Researcher: The target is a DUF424 domain-containing protein from Archaea.

Target sequence: MILVKIHKSQDKEIISLCDKDLIGKTLQDGEIHLEVSESFYKGDEIKDEKELLDLLEKCPNINILGKESVEFAIKNNIIEKSNIIKIKGVPYAIKVAL

Starting minibinder: RKYDKLLFLVKNLKKELKEFLKENGISVKELKKFDDESFSILDAAAYYLAKKNGYNEKAVFYALLRIVETYLQ

Co-folded model of the target and the binder:
Amino acid sequence: MILVKIHKSQDKEIISLCDKDLIGKTLQDGEIHLEVSESFYKGDEIKDEKELLDLLEKCPNINILGKESVEFAIKNNIIEKSNIIKIKGVPYAIKVAL
Amino acid sequence: RKYDKLLFLVKNLKKELKEFLKENGISVKELKKFDDESFSILDAAAYYLAKKNGYNEKAVFYALLRIVETYLQ
Repeated sequence: MILVKIHKSQDKEIISLCDKDLIGKTLQDGEIHLEVSESFYKGDEIKDEKELLDLLEKCPNINILGKESVEFAIKNNIIEKSNIIKIKGVPYAIKVAL
Repeated sequence: RKYDKLLFLVKNLKKELKEFLKENGISVKELKKFDDESFSILDAAAYYLAKKNGYNEKAVFYALLRIVETYLQ
């Protein structure tokens, strides 16, 4: 199950996609320290995939965490496979449009 | 490439963000709440560091967000 959370600050927009079962975990690997916090990652289930995809295509920063979330993003051409890293076996990617 | 630009900023701004937080008495734990105050702090840091280094403010904001979300503890 994929959770979607939208953040806005001034003229900046951020969307997180996260597998529900990862919420509350801490992922550590080398220099990486990623807390899967509710405030950043615990959003809503996908209700309207077309509306979501329109938002994702325009968003300058999308944090994508977990197998299901990353597979969804690749299927819909939001990210490239080369941008995926693994943190203790958990796939993670960021879309950036600067 | 856009992704390369983000990674460049992340690499070059990690130390400066840490210094900014120290100088302003801001804890990493506070920033990792990712609440409205946390984003306001990132906005202020991005404005300052972008102006100081001659970078684009939005680009710096997203780089600082990645530093906090993925690397800081």

Modeller: All structures and binding effects discussed here are computed, not measured.

Researcher: What does Q73R do at the binder's C-terminus?

Modeller: The modelled interface is about as good as before, so the starting design remains the parent. Glutamine hydrogen bonds to target H33 and rests against it. Arginine still rests there but bonds to the backbone of target G30, apparently an even exchange.

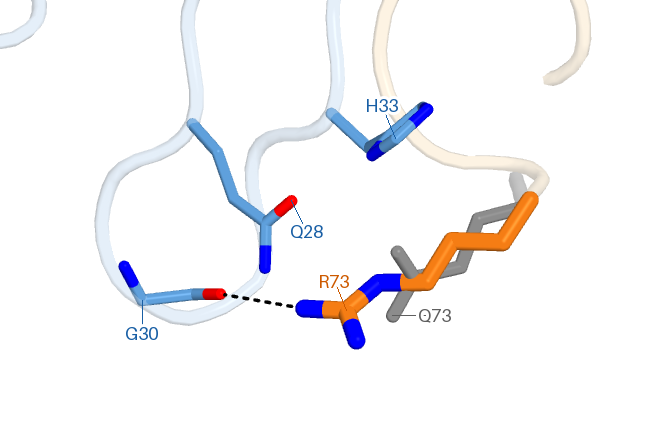
Q73R is shown near target G30 and H33, with the old side chain gray, the new one orange and target residues blue. In every panel, a dashed line is a polar contact in that particular model; the text goes by what most predictions agree on, which may be fewer bonds.

Researcher: How does F39L+Y62F+L65M fare, across helices 3 and 4?

Modeller: It is predicted to bind worse and is dropped. Leucine 39 keeps only target S9, where phenylalanine also reaches H7, I14 and F40. Phenylalanine 62 lacks the hydroxyl that bonds to the target's E13 backbone, and also loses K12, P60 and L98. Methionine 65 adds target F40. The losses at 39 and 62 are plausible causes, but the trial cannot separate them.

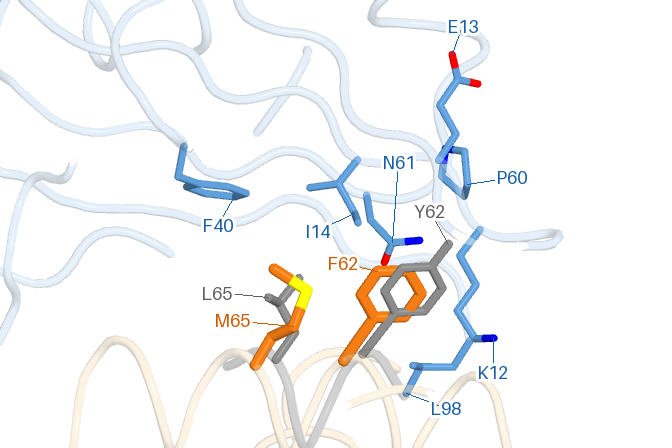
Y62F and L65M are shown with target E13, I14, F40 and N61.

Researcher: And Y62V alone?

Modeller: The modelled interface deteriorates sharply, so the tyrosine stays. Its ring lies among target K12, I14, P60, N61 and L98 while its hydroxyl bonds to the E13 backbone. Valine touches only N61, probably because it is too short to span this site.

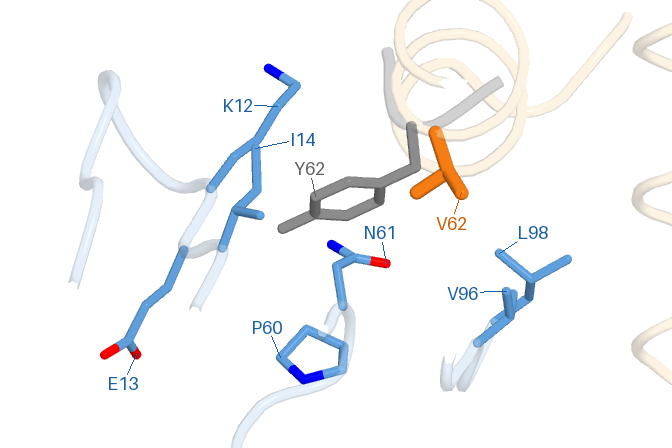
Y62V is shown with target K12, E13, I14, P60 and N61.

Researcher: What about T70L, near the end of helix 4?

Modeller: This is computed to be favorable and becomes the parent. Threonine contacts target I32 and hydrogen bonds to Y92. Leucine gives up that bond but nestles against I32, L34 and Y92, keeping the backbone bond to target H33. Filling this hydrophobic patch seems worth more than the polar contact.

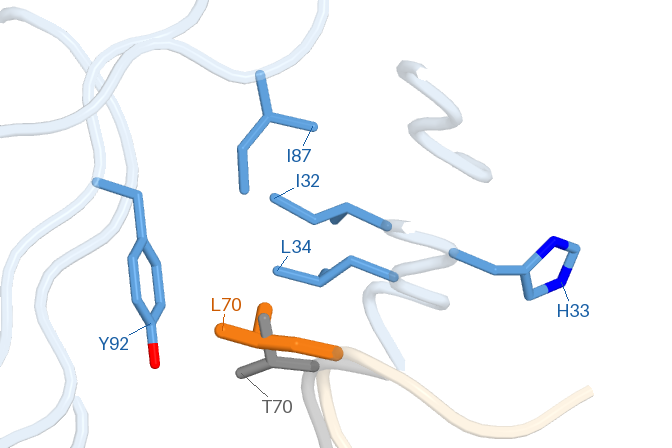
T70L is shown with target I32, H33, L34 and Y92.

Researcher: What happens with Y3F+R66K+L70H, in helices 1 and 4?

Modeller: It is predicted to bind much worse, and the parent stands. Phenylalanine 3 loses target N83 and the tyrosine's bond to the I94 backbone. Lysine 66 gains a bond to target N63, and histidine 70 keeps leucine's neighbors while bonding to target Y92. A polar ring may be costly in that hydrophobic patch, though the other changes could contribute.

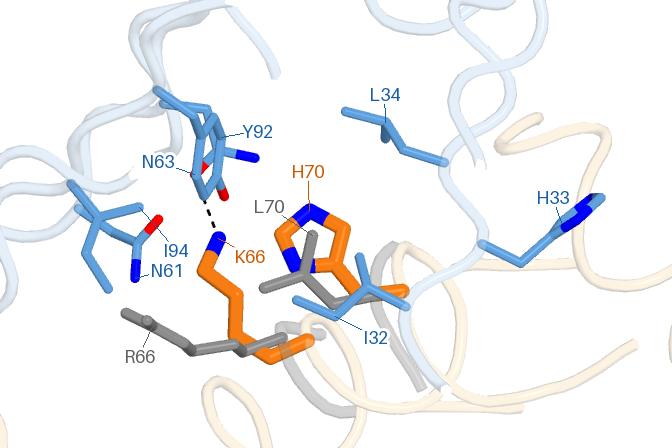
L70H and R66K are shown with target I32, L34, N63 and Y92.

Researcher: How about K32L+D43E+E69L, in helices 2, 3 and 4?

Modeller: Predicted binding is essentially unchanged, and none is kept. Leucine 32 trades contacts with target H33 and E35 for a backbone bond to S39. Glutamate 43 preserves aspartate's bond to target S9 and salt bridge with K12. Leucine 69 leans on target F40, giving up glutamate's bonds to Y41, N63 and Y92. Those bonds may be dispensable, or gains elsewhere may mask their loss.

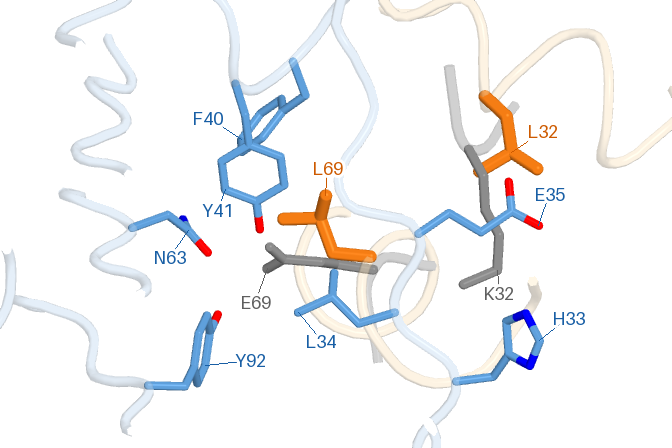
E69L and K32L are shown with target H33, F40, Y41 and Y92.

Researcher: And K32L+A59Q+Y62L?

Modeller: The combination is computed to be strongly unfavorable and is discarded. Leucine 32 makes the same trade as before, and glutamine 59 only grazes target L98, which alanine sits against. Leucine 62 touches target N61 and V96 but loses K12, P60, L98 and the E13 bond. Given the valine result, removing this tyrosine is the likeliest cause.

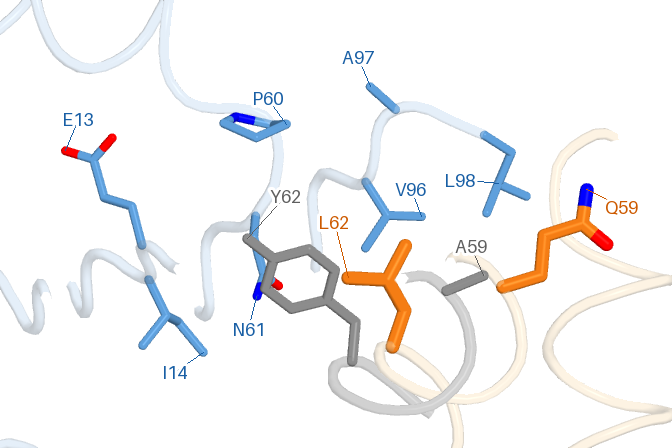
Y62L and A59Q are shown with target E13, N61, V96 and L98.

Researcher: What does K2D do at the start of helix 1?

Modeller: The modelled interface improves, and this becomes the parent. Lysine touches only target A97, whereas aspartate contacts V96, A97 and L98 and hydrogen bonds to the L98 backbone. The shorter side chain seems to fit the target's tail more closely, and a negative charge generally suits the start of a helix. Elsewhere, binder K14 gains a salt bridge with target E31, while binder Y3 loses its hydrogen bond.

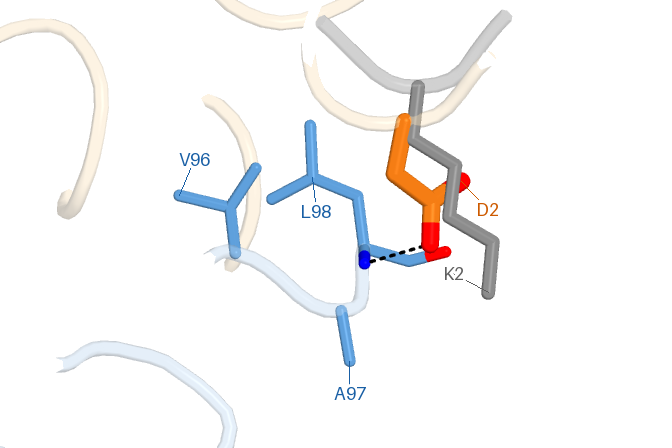
K2D is shown with target V96, A97 and L98.

Researcher: How does L6F+R66H+V68A turn out?

Modeller: It is predicted to bind better, and all three carry forward. Phenylalanine 6 covers target I94 and V96, as leucine does, but offers a broader surface. Arginine 66 only brushes target Y92 and I94, while histidine settles against both and bonds to Y92. Position 68 has no lasting target contact either way. Closer packing around I94 may explain the gain, but no single change can claim it.

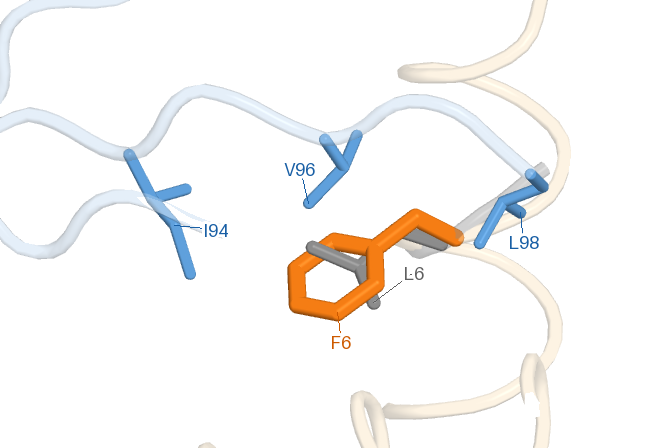
L6F is shown with target I94, V96 and L98.

Researcher: What about D2S+L65F+E69K?

Modeller: The modelled interface deteriorates, so these are set aside. Serine 2 keeps the bond to target L98 but loses A97. Phenylalanine 65 meets target I14 and F40, like leucine. Lysine 69 reverses the charge and bonds to the target's E35 backbone instead of Y41. Most contacts survive, so they do not reveal which change is costly.

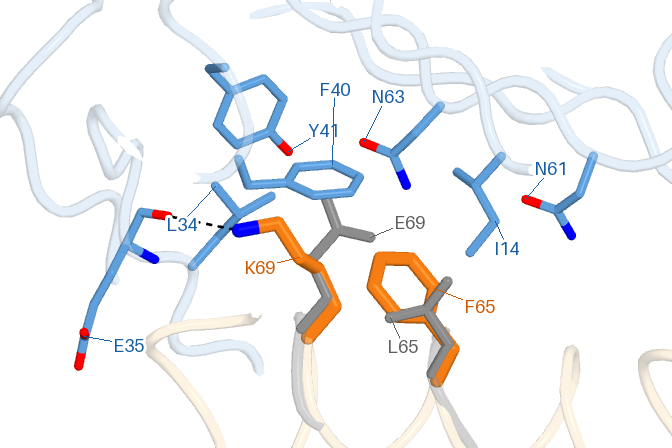
E69K and L65F are shown with target I14, E35, F40 and Y41.

Researcher: And D2W+L70V+L72N, near the two ends of the binder?

Modeller: This is predicted to bind far worse and is not kept. Tryptophan 2 lies on target V96 and A97 without the L98 bond, and the shorter valine 70 no longer reaches target L34. Asparagine 72 adds a backbone bond to target E31 and sits closer against H33. Both positions 2 and 70 lose contacts that came with earlier gains, so either could be responsible.

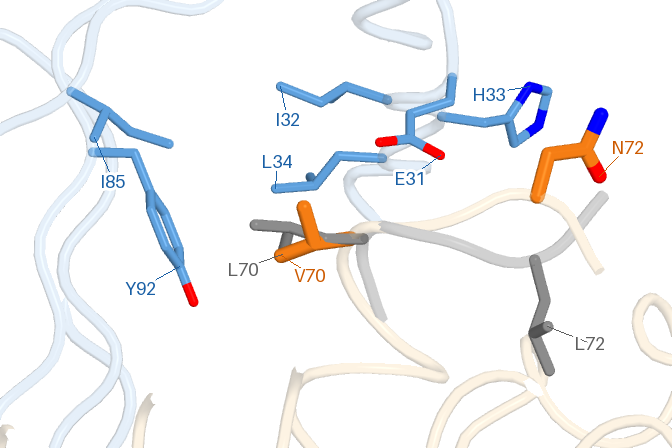
L70V and L72N are shown with target E31, I32, H33, L34 and Y92.

Researcher: What does Y3L do by itself?

Modeller: It is computed to be neutral, and the parent keeps tyrosine. Leucine retains target V96 and loses N83, which suggests that neither the ring nor the N83 contact contributes much in this parent.

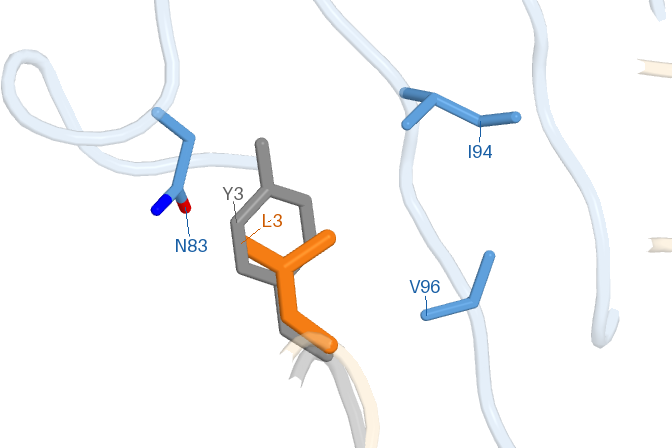
Y3L is shown with target N83, I94 and V96.

Researcher: How about F34L, in the loop after helix 2?

Modeller: The modelled interface holds level, and the change is not adopted. Both side chains rest on target F40, so a nonaromatic hydrophobic residue seems sufficient there.

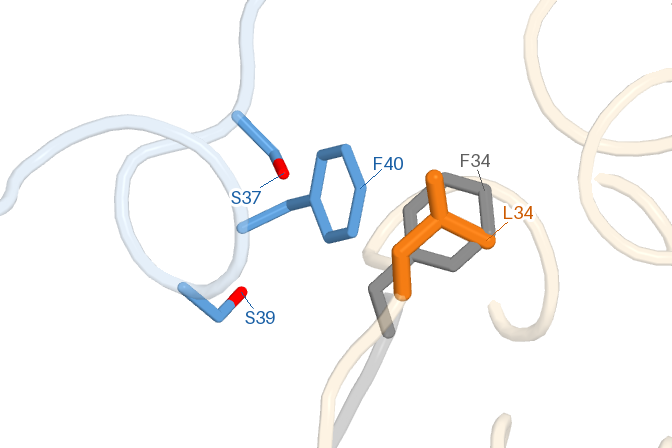
F34L is shown with target S37, S39 and F40.

Researcher: What happens with F6A?

Modeller: The design is predicted to bind worse, so phenylalanine stays. Alanine still touches target V96 but cannot reach I94, and binder H66 loses its hold on target Y92. This suggests that position 6 needs hydrophobic bulk, though it does not show that phenylalanine beats the original leucine.

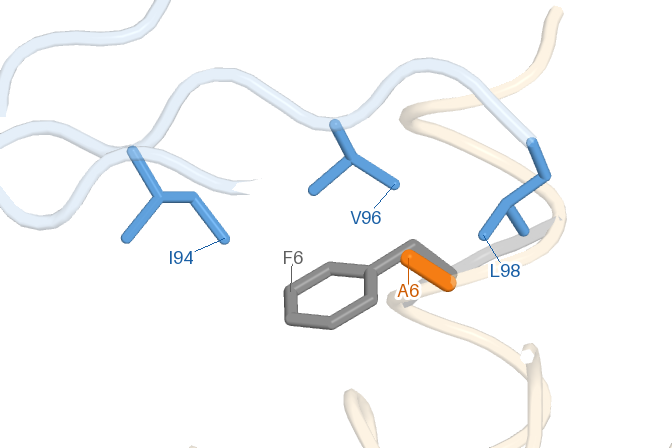
F6A is shown with target I94, V96 and L98.

Researcher: And L70M?

Modeller: Predicted binding is about the same, and leucine remains. Methionine keeps target I32, L34, Y92 and the H33 backbone bond, and extends to I87. Either nonpolar side chain appears to fill the patch, with no evident reward for the extra reach.

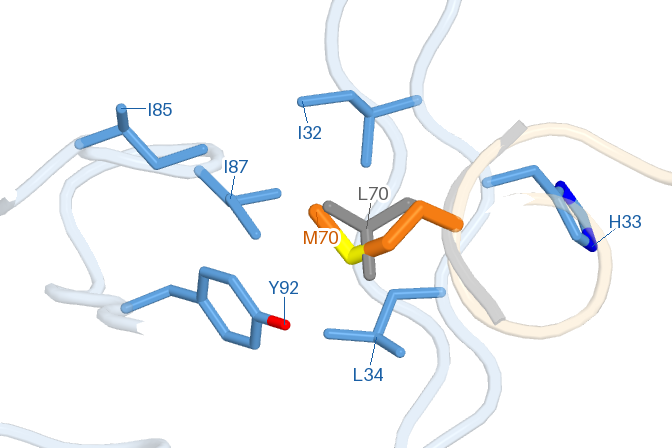
L70M is shown with target I32, L34, I87 and Y92.

Researcher: What does H66N do?

Modeller: It is computed to make little difference, so the parent keeps histidine. Asparagine preserves the hydrogen bond to target Y92 without the ring's packing against Y92 and I94. That packing therefore looks dispensable, and a compact polar side chain may be enough.

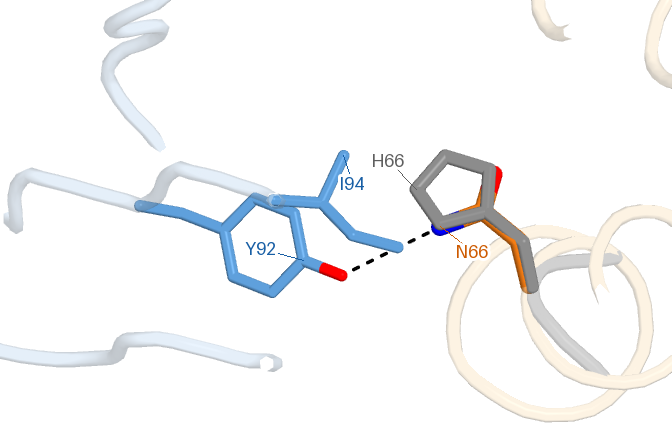
H66N is shown with target Y92 and I94.

Researcher: How does Y62S fare?

Modeller: This is computed to be unfavorable and is dropped. Serine bonds to target N61 but gives up the packing on K12, I14 and P60 and the bond to the E13 backbone. A hydroxyl on so short a side chain apparently cannot stand in for one carried on a ring.

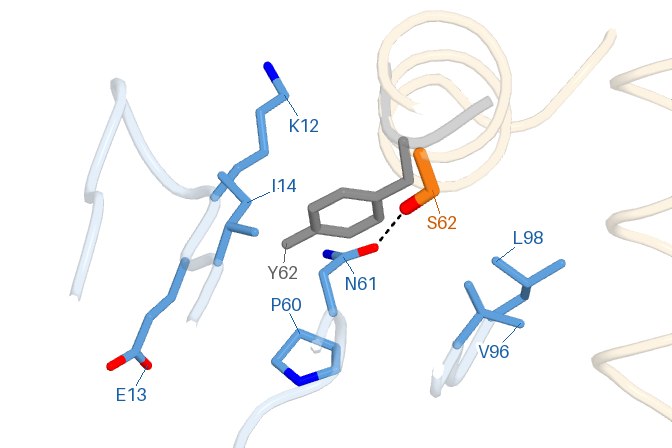
Y62S is shown with target K12, E13, I14, P60 and N61.

Researcher: What about D35H, in the loop before helix 3?

Modeller: The modelled interface neither improves nor deteriorates, and aspartate stays. It has no stable target contact, and histidine only skims target S39, so this position seems peripheral.

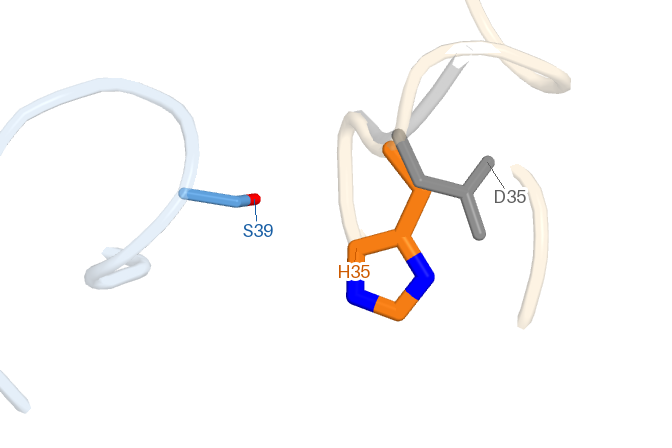
D35H is shown with target S39.

Researcher: And E57Q, in helix 4?

Modeller: It is predicted to bind about as well, and the parent is retained. Glutamate forms a salt bridge with target K12, while glutamine makes no persistent contact. The bridge seems to add little, perhaps because binder D43 also pairs with that lysine.

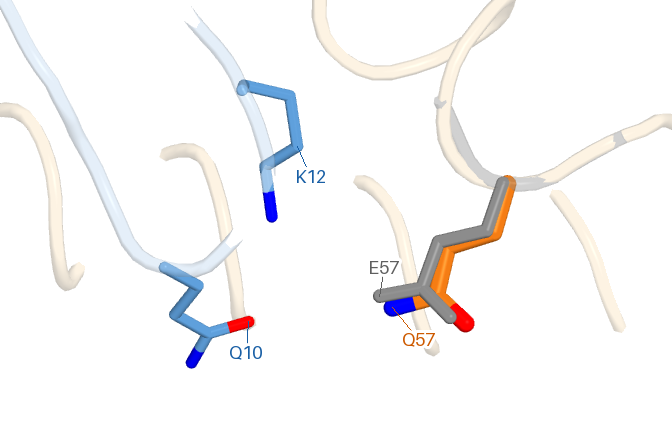
E57Q is shown with target Q10 and K12.

Researcher: Which design is best overall?

Modeller: The one carrying K2D+L6F+R66H+V68A+T70L. It is predicted to bind far better than the start, and its modelled interface is a confident one.

Final sequence: RDYDKFLFLVKNLKKELKEFLKENGISVKELKKFDDESFSILDAAAYYLAKKNGYNEKAVFYALLHIAELYLQ

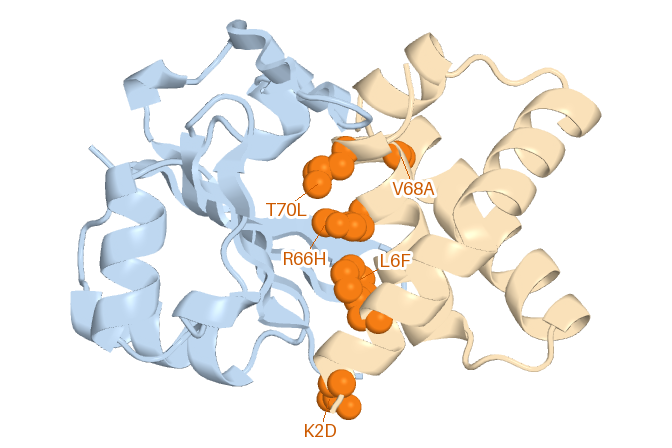
The final complex is shown with the target pale blue, the binder pale orange and side chains that differ from the start as orange spheres.

Researcher: What does this target want from a binder?

Modeller: The predictions favor an interface built on helix 4, supported by helix 1. Binder position 62 wants tyrosine, with its ring against target K12, I14, P60 and N61 and its hydroxyl at the E13 backbone. Position 70 wants leucine or methionine for target I32, L34 and Y92. Position 6 favors a large hydrophobic side chain over target I94 and V96, and position 2 favors aspartate beside target A97 and L98.

Histidine and asparagine serve equally at binder position 66, both bonding to target Y92. Positions 3, 34, 35, 57 and 73 tolerate the substitutions tried. Binder F39, L65 and E69 pack around target F40, but they change only in combinations, so their individual needs remain uncertain.

The predictions argue against replacing binder Y62, trimming position 6 to alanine or returning to threonine at 70. Histidine and valine at 70 are also suspect, though seen only alongside other changes. An added hydrogen bond does not appear to make up for lost packing at these sites.